Student: The target is a cupin from Turicibacter: MSEQNQFYKLKSLNEAQRVIASNSKFRTVYFKFDVGRGLPKHSHNGYATIYVIKGEIGMSFSDGQSYELLTGDFLSFDARVEHDVLATLESEILVTISESLD

The starting nanobody, numbered sequentially rather than by an antibody scheme, is: QVQLQESGGGSVQAGGSLRLSCVASGSGFRFYVMDWYRQAPGKQRELVAGIFGDGRAYYGDFVKGRFTISRDNAKNTVYLQMDSLKPEDTAVYYCAAHHILTLSRDGAYWGHGTQVTVSS

Here is the predicted structure of the unmutated complex.
């Protein structure tokens, strides 16, 4: 079984959620959130990145760290630390997660 | 905290059809990838089909177009339409849910399973 390369113009998406890539090594998901919406508290046994295509989000981690990310900002983080994402403006984000650690 | 309840299993003659349903409790259903797995006696559990919150589906190789997965996010329900059933499809079918931002089953929730029996 082989996967075709997949091309996306992210700025053309008009969906609340879209799986951009998914395989045994990583997954990338696009999300669009209205103000006050986001990703409820969760964790993943691996590493992740978040990129803000447009808007403004806040991230809170259970170890007390927090970040404000604006359009164009990128954060690489340890997803094992429980965290949430909250859109403070209408926002579009791209989240990539790694495969689980052993 | 997702609880899953399967239904729709039963006995059918080869060539027949069955439709399985799985209802999820809890909030945030759209953030869960929903899967169907099956396990026949003496065999390892194998992926039948899965579906992302956006409706994109994927299938195990053995399905060969005979099964269709779908979901209704308003009803917190995932379905498996099984057509052209064969005796080798006899198994317990399990519904599973894992958060879209995970890649392993370590954090997955599982239903109790529903028996599908296909007689020749």
């Amino acid at each position: 079984m082989s996967e075709q390369n997949q091309f996306y113009k992210l700025k053309s998406l008009n969906e609340a959620q879209r799986v951009i890539a998914s395989n045994s090594k990583f997954r990338t998901v696009y999300f669009k959130f209205d103000v006050g919406r986001g990703l409820p508290k969760h964790s993943h046994n691996g590493y992740a990145t978040i990129y803000v295509i447009k808007g403004e989000i806040g991230m809170s981690f259970s170890d007390g760290q927090s970040y404000e990310l604006l359009t164009g900002d990128f954060l690489s983080f340890d997803a094992r630390v429980e965290h949430d994402v909250l859109a403070t403006l209408e926002s579009e984000i791209l989240v990539t997660i790694s495969e689980s650690l052993d | 905290q997702v609880q899953l309840q399967e239904s729709g299993g039963g006995s059918v003659q080869a060539g027949g059809s069955l439709r399985l349903s799985c209802v999820a409790s809890g909030s945030g259903f759209r953030f869960y990838v929903m899967d169907w797995y099956r396990q026949a006696p003496g065999k390892q559990r194998e992926l039948v089909a899965g579906i992302f919150g956006d409706g994109r589906a994927y299938y195990g190789d053995f399905v060969k177009g005979r099964f269709t997965i779908s979901r209704d996010n308003a009803k917190n329900t995932v379905y498996l339409q099984m057509d052209s059933l064969k005796p080798e499809d006899t198994a317990v079918y399990y519904c599973a849910a894992h958060h879209i931002l995970t890649l392993s089953r370590d954090g997955a929730y599982w239903g109790h399973g529903t028996q599908v029996t296909v007689s020749s």

Tutor: Every structure and binding outcome here is a prediction from a modeled interface, not a measurement.

Student: Does R56E bring about stronger binding than the starting design has?

Tutor: No, predicted binding is about the same, so the parent stays. In CDR2, R56 hydrogen-bonds to the backbone of target V19 but sits near the positive target R18. Glutamate removes that repulsion, yet loses the bond and only grazes V19. The effects may cancel.

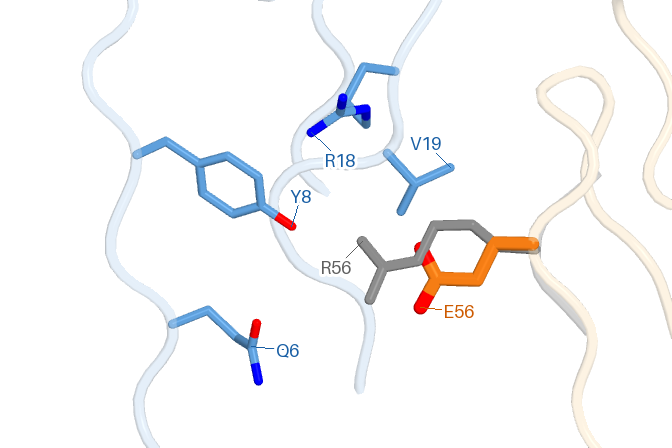
R56E beside target R18 and V19, with the old side chain gray, the new one orange and target residues blue. Here and below, any dashes link polar atoms that lie close in one sampled model; some don't hold up in repeat predictions, and the text doesn't count them.

Student: What would you expect from F31L+L101Y?

Tutor: Expect far weaker binding. In the parent, CDR1's F31 rests against target F31, F33, L39 and P40, while CDR3's L101 nestles among target V29, F31, L39, H42, V95 and I97. The variant has no reliable placement. Shrinking one side chain and enlarging the other may spoil the fit to this largely hydrophobic patch.

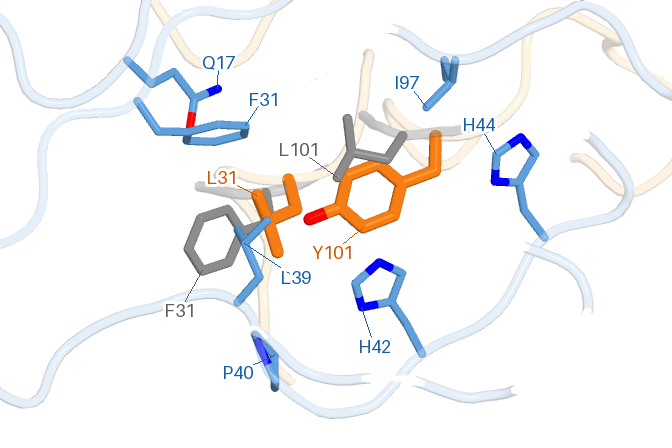
F31L+L101Y with target F31, L39, P40 and H42.

Student: How would you describe the impact of R30S+L103M?

Tutor: Positive, in the prediction, and this becomes the parent. CDR1's position 30 bonds to target Q17 through its backbone, which serine preserves. In CDR3, flexible methionine keeps leucine's contacts with target F26, I97 and E99, trading R27 for H44. Binder D106 also gains a hydrogen bond to target S100, and binder R56 settles against target V19, clear of R18. Neither swap can be credited alone.

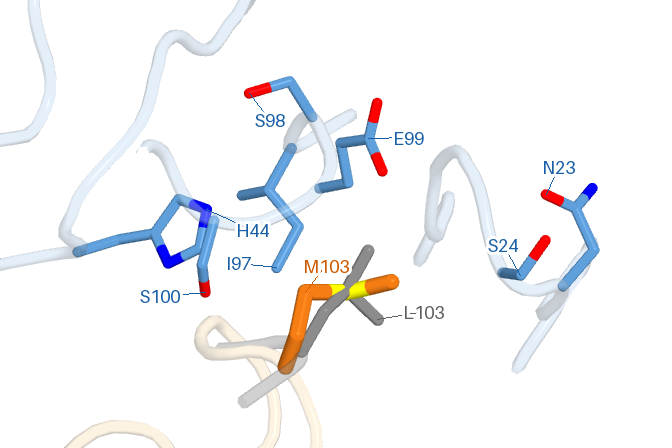
L103M near target H44, I97 and E99.

Student: Does H98S strengthen binding over the new parent?

Tutor: No, modeled binding is about equal, and the parent stays. CDR3's H98 only brushes target R27, and serine makes no lasting contact. Binder I100 loses target V29 and the D106 bond goes, apparently at little cost.

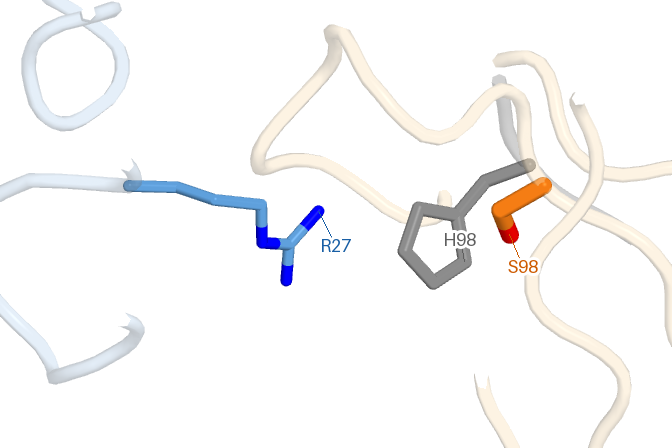
H98S near target R27.

Student: What would you expect from L101E?

Tutor: Expect far weaker binding. Glutamate hydrogen-bonds to target H42 but abandons leucine's contacts with target V29, F31, L39, V95 and I97, and the D106 bond disappears. One polar bond probably cannot pay for putting a charge in so greasy a pocket.

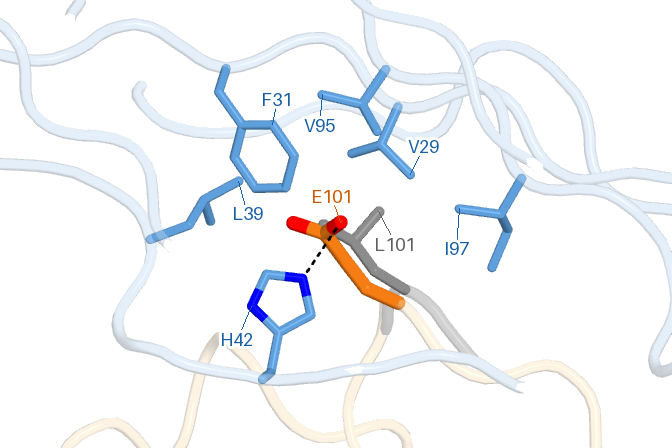
L101E among target V29, F31, L39, H42, V95 and I97.

Student: How would you describe the impact of F52Y+R56Y?

Tutor: Negative, by the prediction. CDR2's F52 lies against target V19 and R27, whereas tyrosine keeps only V19. Binder Y56 loses arginine's contact with V19 and finds no steady replacement. Either loss could matter.

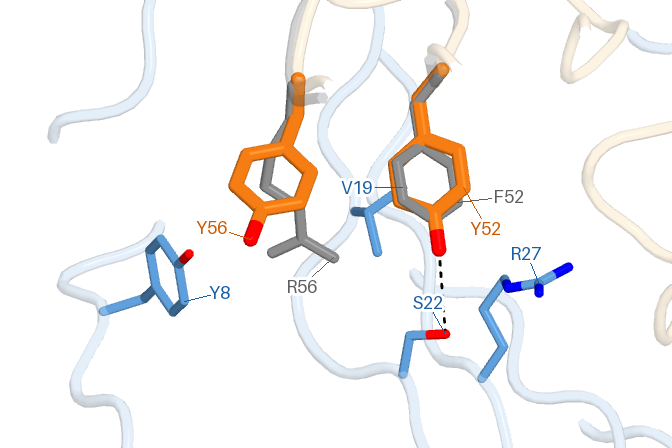
F52Y+R56Y near target V19, S22 and R27.

Student: Does D54F+T102W bring about stronger binding?

Tutor: No, predicted binding falls sharply, with no dependable docking arrangement. In the parent, CDR2's D54 touches target R18 and bonds to the V19 backbone, while CDR3's T102 bonds through its own backbone to target R27. Phenylalanine cannot replace aspartate's hydrogen bond, and tryptophan may crowd the loop.

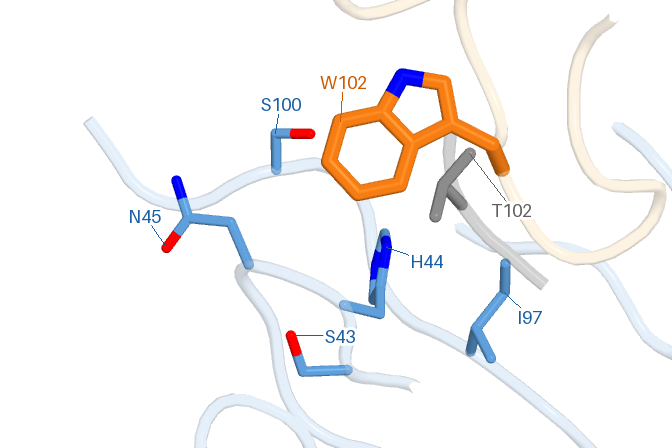
T102W near target S43, H44 and I97.

Student: What would you expect from F52Y+L101V?

Tutor: Expect weaker binding. This time binder Y52 keeps target V19 and R27 and adds a hydrogen bond to S22. But the shorter V101 reaches only target F31 and H42, while binder F31 loses target P40 and binder H99 loses target H42. An underfilled pocket is a plausible cause, despite new contacts from binder R56 and D106.

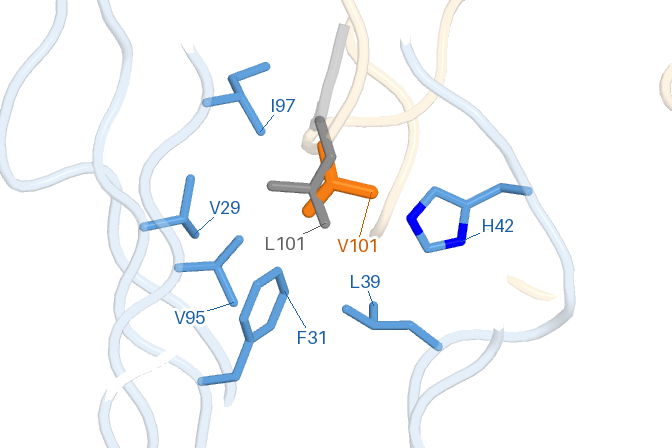
L101V among target V29, F31, L39, H42, V95 and I97.

Student: How would you describe the impact of T102I+D106F?

Tutor: Negative, the prediction says. Binder I102 loses the backbone bond to target R27 and merely skims R27, S43, H44 and I97. Binder F106 gives up the bond to target S100. The added hydrophobic bulk seems to find nowhere to settle.

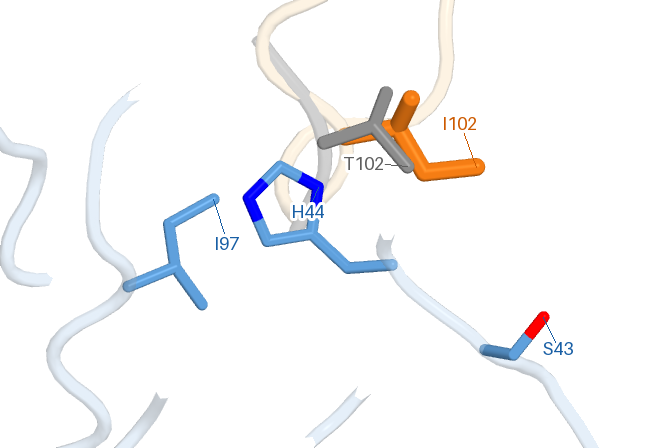
T102I near target S43, H44 and I97.

Student: Does H99T improve on the parent?

Tutor: No, computed binding weakens. CDR3's H99 leans on target H42, while threonine holds no steady contact, and the D106 bond also goes. This suggests the position needs a ring's reach and flat face.

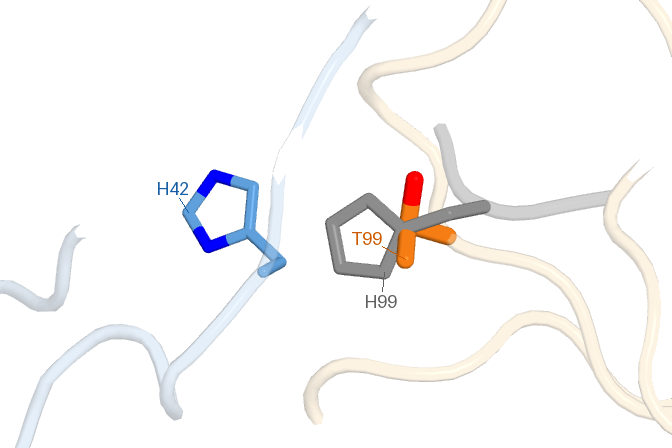
H99T near target H42.

Student: What would you expect from D54Q?

Tutor: Expect weaker binding. Glutamine lies against target Q17, giving up aspartate's contact with R18 and its bond to the V19 backbone. Binder I100 also shifts its side chain from target R27 to V19. A short, negative residue probably suits this spot beside an arginine better.

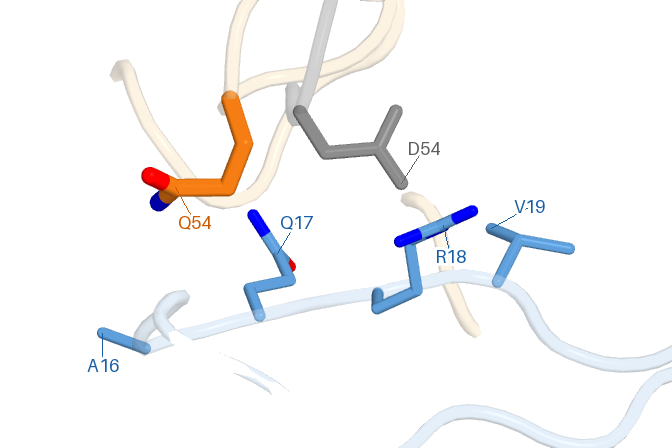
D54Q beside target Q17, R18 and V19.

Student: How would you describe the impact of M103R+D106F?

Tutor: Strongly negative in the model, which cannot place the binder with any certainty. The parent's M103 fits against target F26, H44, I97 and E99, and its D106 bonds to target S100. Arginine may be too polar for that partly hydrophobic site, though the pairing leaves the cause open.

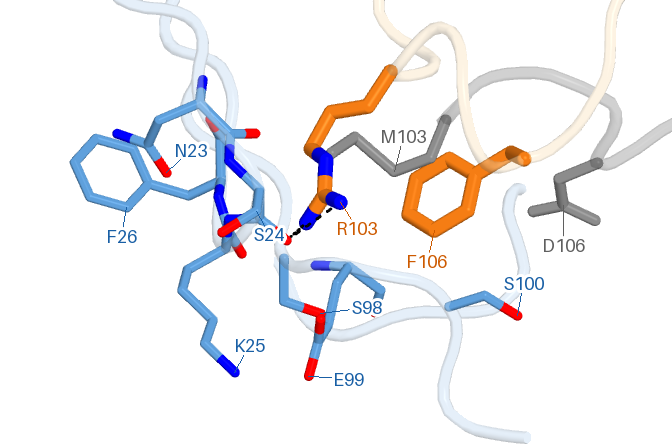
M103R+D106F near target F26, E99 and S100.

Student: Does G53D+R56N bring about stronger binding?

Tutor: No, it is predicted to weaken. In CDR2, D53 hydrogen-bonds to target Q17, which glycine scarcely reaches. But binder N56 lets go of target V19, binder D54 loses its bond there, and binder I100 moves from target R27 to V19. The new bond may come at the expense of the loop's seating.

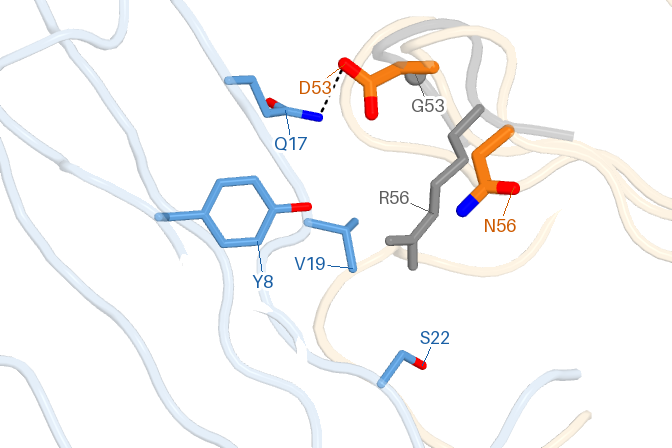
G53D+R56N near target Q17 and V19.

Student: What would you expect from F52M+D106S?

Tutor: Expect weaker binding. Binder M52 retains target V19 but not R27, perhaps because it lacks a broad ring. Binder S106 loses the bond to target S100, and binder I100 slips off target V29. The swaps' shares cannot be separated.

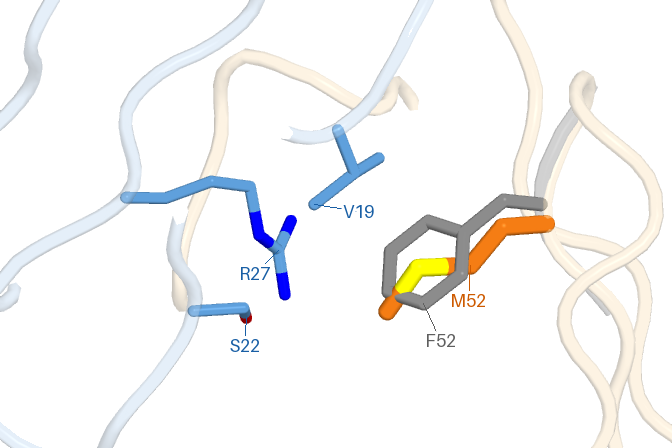
F52M near target V19, S22 and R27.

Student: How would you describe the impact of R56Q?

Tutor: Positive, as predicted binding rises, and this becomes the parent. Where arginine just rests against target V19, glutamine hydrogen-bonds to its backbone. A neutral amide can donate that bond without bringing positive charge near target R18, whereas glutamate is no donor and asparagine may be too short. The gain comes even though binder I100 loses target V29 and the D106 bond goes.

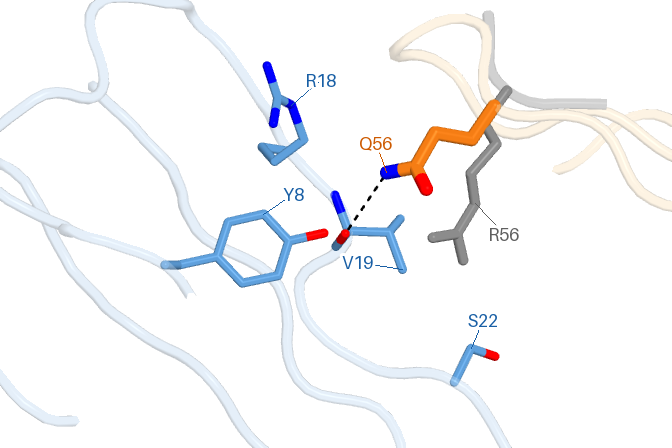
R56Q beside target R18 and V19.

Student: Does G53A+H99F strengthen binding further?

Tutor: Yes, modeled binding is stronger, making this the parent. Binder A53, like glycine, has only a glancing contact with target Q17. Binder H99 has by now drifted to the fringe of target R27, while phenylalanine sits against target P40 and H42, both good partners for an aromatic ring. Binder F52 gains target R27, and I100 trades side-chain contact with R27 for V29. The contacts point to F99, but alanine may contribute.

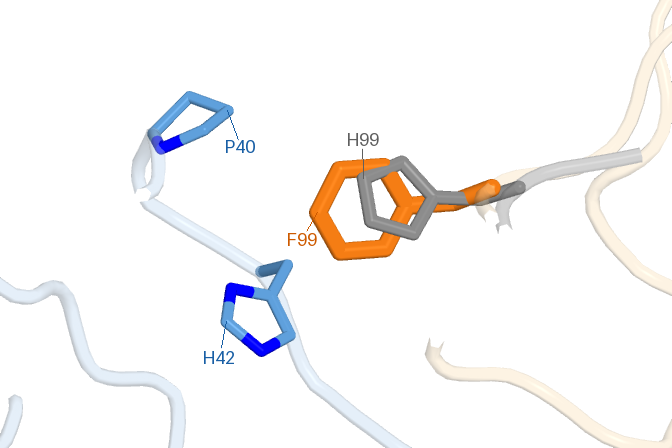
H99F beside target P40 and H42.

Student: What would you expect from M103L?

Tutor: Expect roughly unchanged binding, so methionine stays. Leucine keeps target F26, R27, I97 and E99, missing only H44. Either hydrophobic side chain seems adequate, which cautions against crediting methionine for the earlier paired gain.

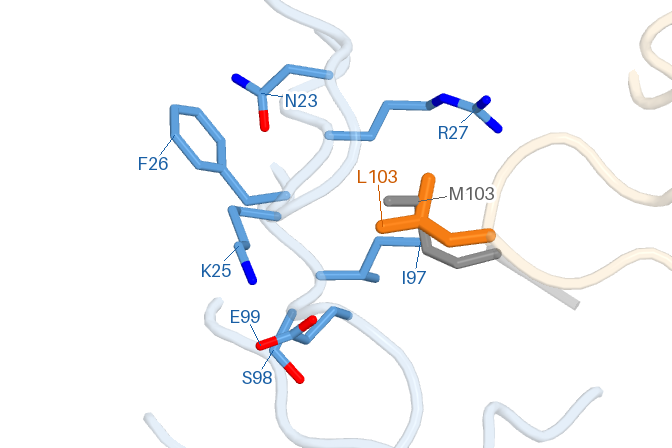
M103L near target F26, R27, I97 and E99.

Student: How would you describe the impact of D54N+F99Y?

Tutor: Strongly negative, in the prediction. Binder N54 leaves target R18 and V19 to bond with E15 and the Q17 backbone, and binder I100 also picks up Q17. Binder Y99 keeps target P40 and H42 and adds a hydrogen bond to H42. Losing aspartate's hold may matter, as with D54Q, but the contacts do not explain so large a drop.

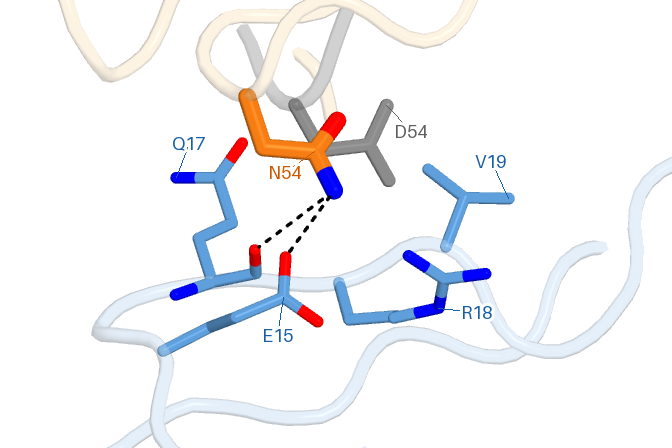
D54N beside target E15, Q17, R18 and V19.

Student: Does F99N bring about stronger binding?

Tutor: No, computed binding weakens. Asparagine leaves target P40 and H42 and only skirts R27, while binder L101 loses target V29 and I97. The ring may both make its own contacts and help seat the leucine.

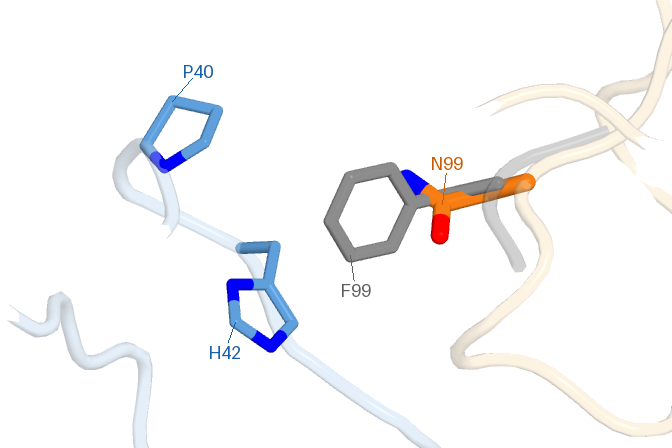
F99N near target P40 and H42.

Student: Which design comes out best overall?

Tutor: The one carrying R30S+G53A+R56Q+H99F+L103M, with a confidently modeled interface and far stronger predicted binding than the start: QVQLQESGGGSVQAGGSLRLSCVASGSGFSFYVMDWYRQAPGKQRELVAGIFADGQAYYGDFVKGRFTISRDNAKNTVYLQMDSLKPEDTAVYYCAAHFILTMSRDGAYWGHGTQVTVSS

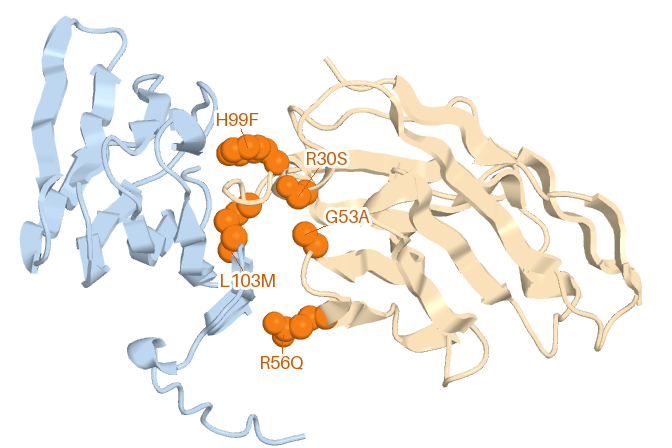
The final complex, with the target pale blue, the binder pale orange and side chains that differ from the start as orange spheres.

Student: What does this target want from a binder?

Tutor: The predictions favor a hydrophobic center. Binder L101 fills the pocket around target V29, L39, V95 and I97, flanked by phenylalanines at binder positions 31 and 99, both touching target P40. Methionine or leucine at binder position 103 covers target F26 and I97, and binder F52 spans target V19 and R27.

Around that center, they favor well-placed hydrogen bonds: binder D54 and Q56 to the target's V19 backbone, the backbones of binder I100 and T102 to target R27, and that of binder S30 to target Q17. Binder H98 and the D106 bond appear less important.

They disfavor charge at 101, small polar residues at 99 and replacing D54. Resizing 101, adding hydrophobic bulk at 102 and putting arginine at 103 also look risky, though these appear only in paired swaps. A new hydrogen bond is seldom predicted to pay when it displaces existing contacts in the hydrophobic center or at D54.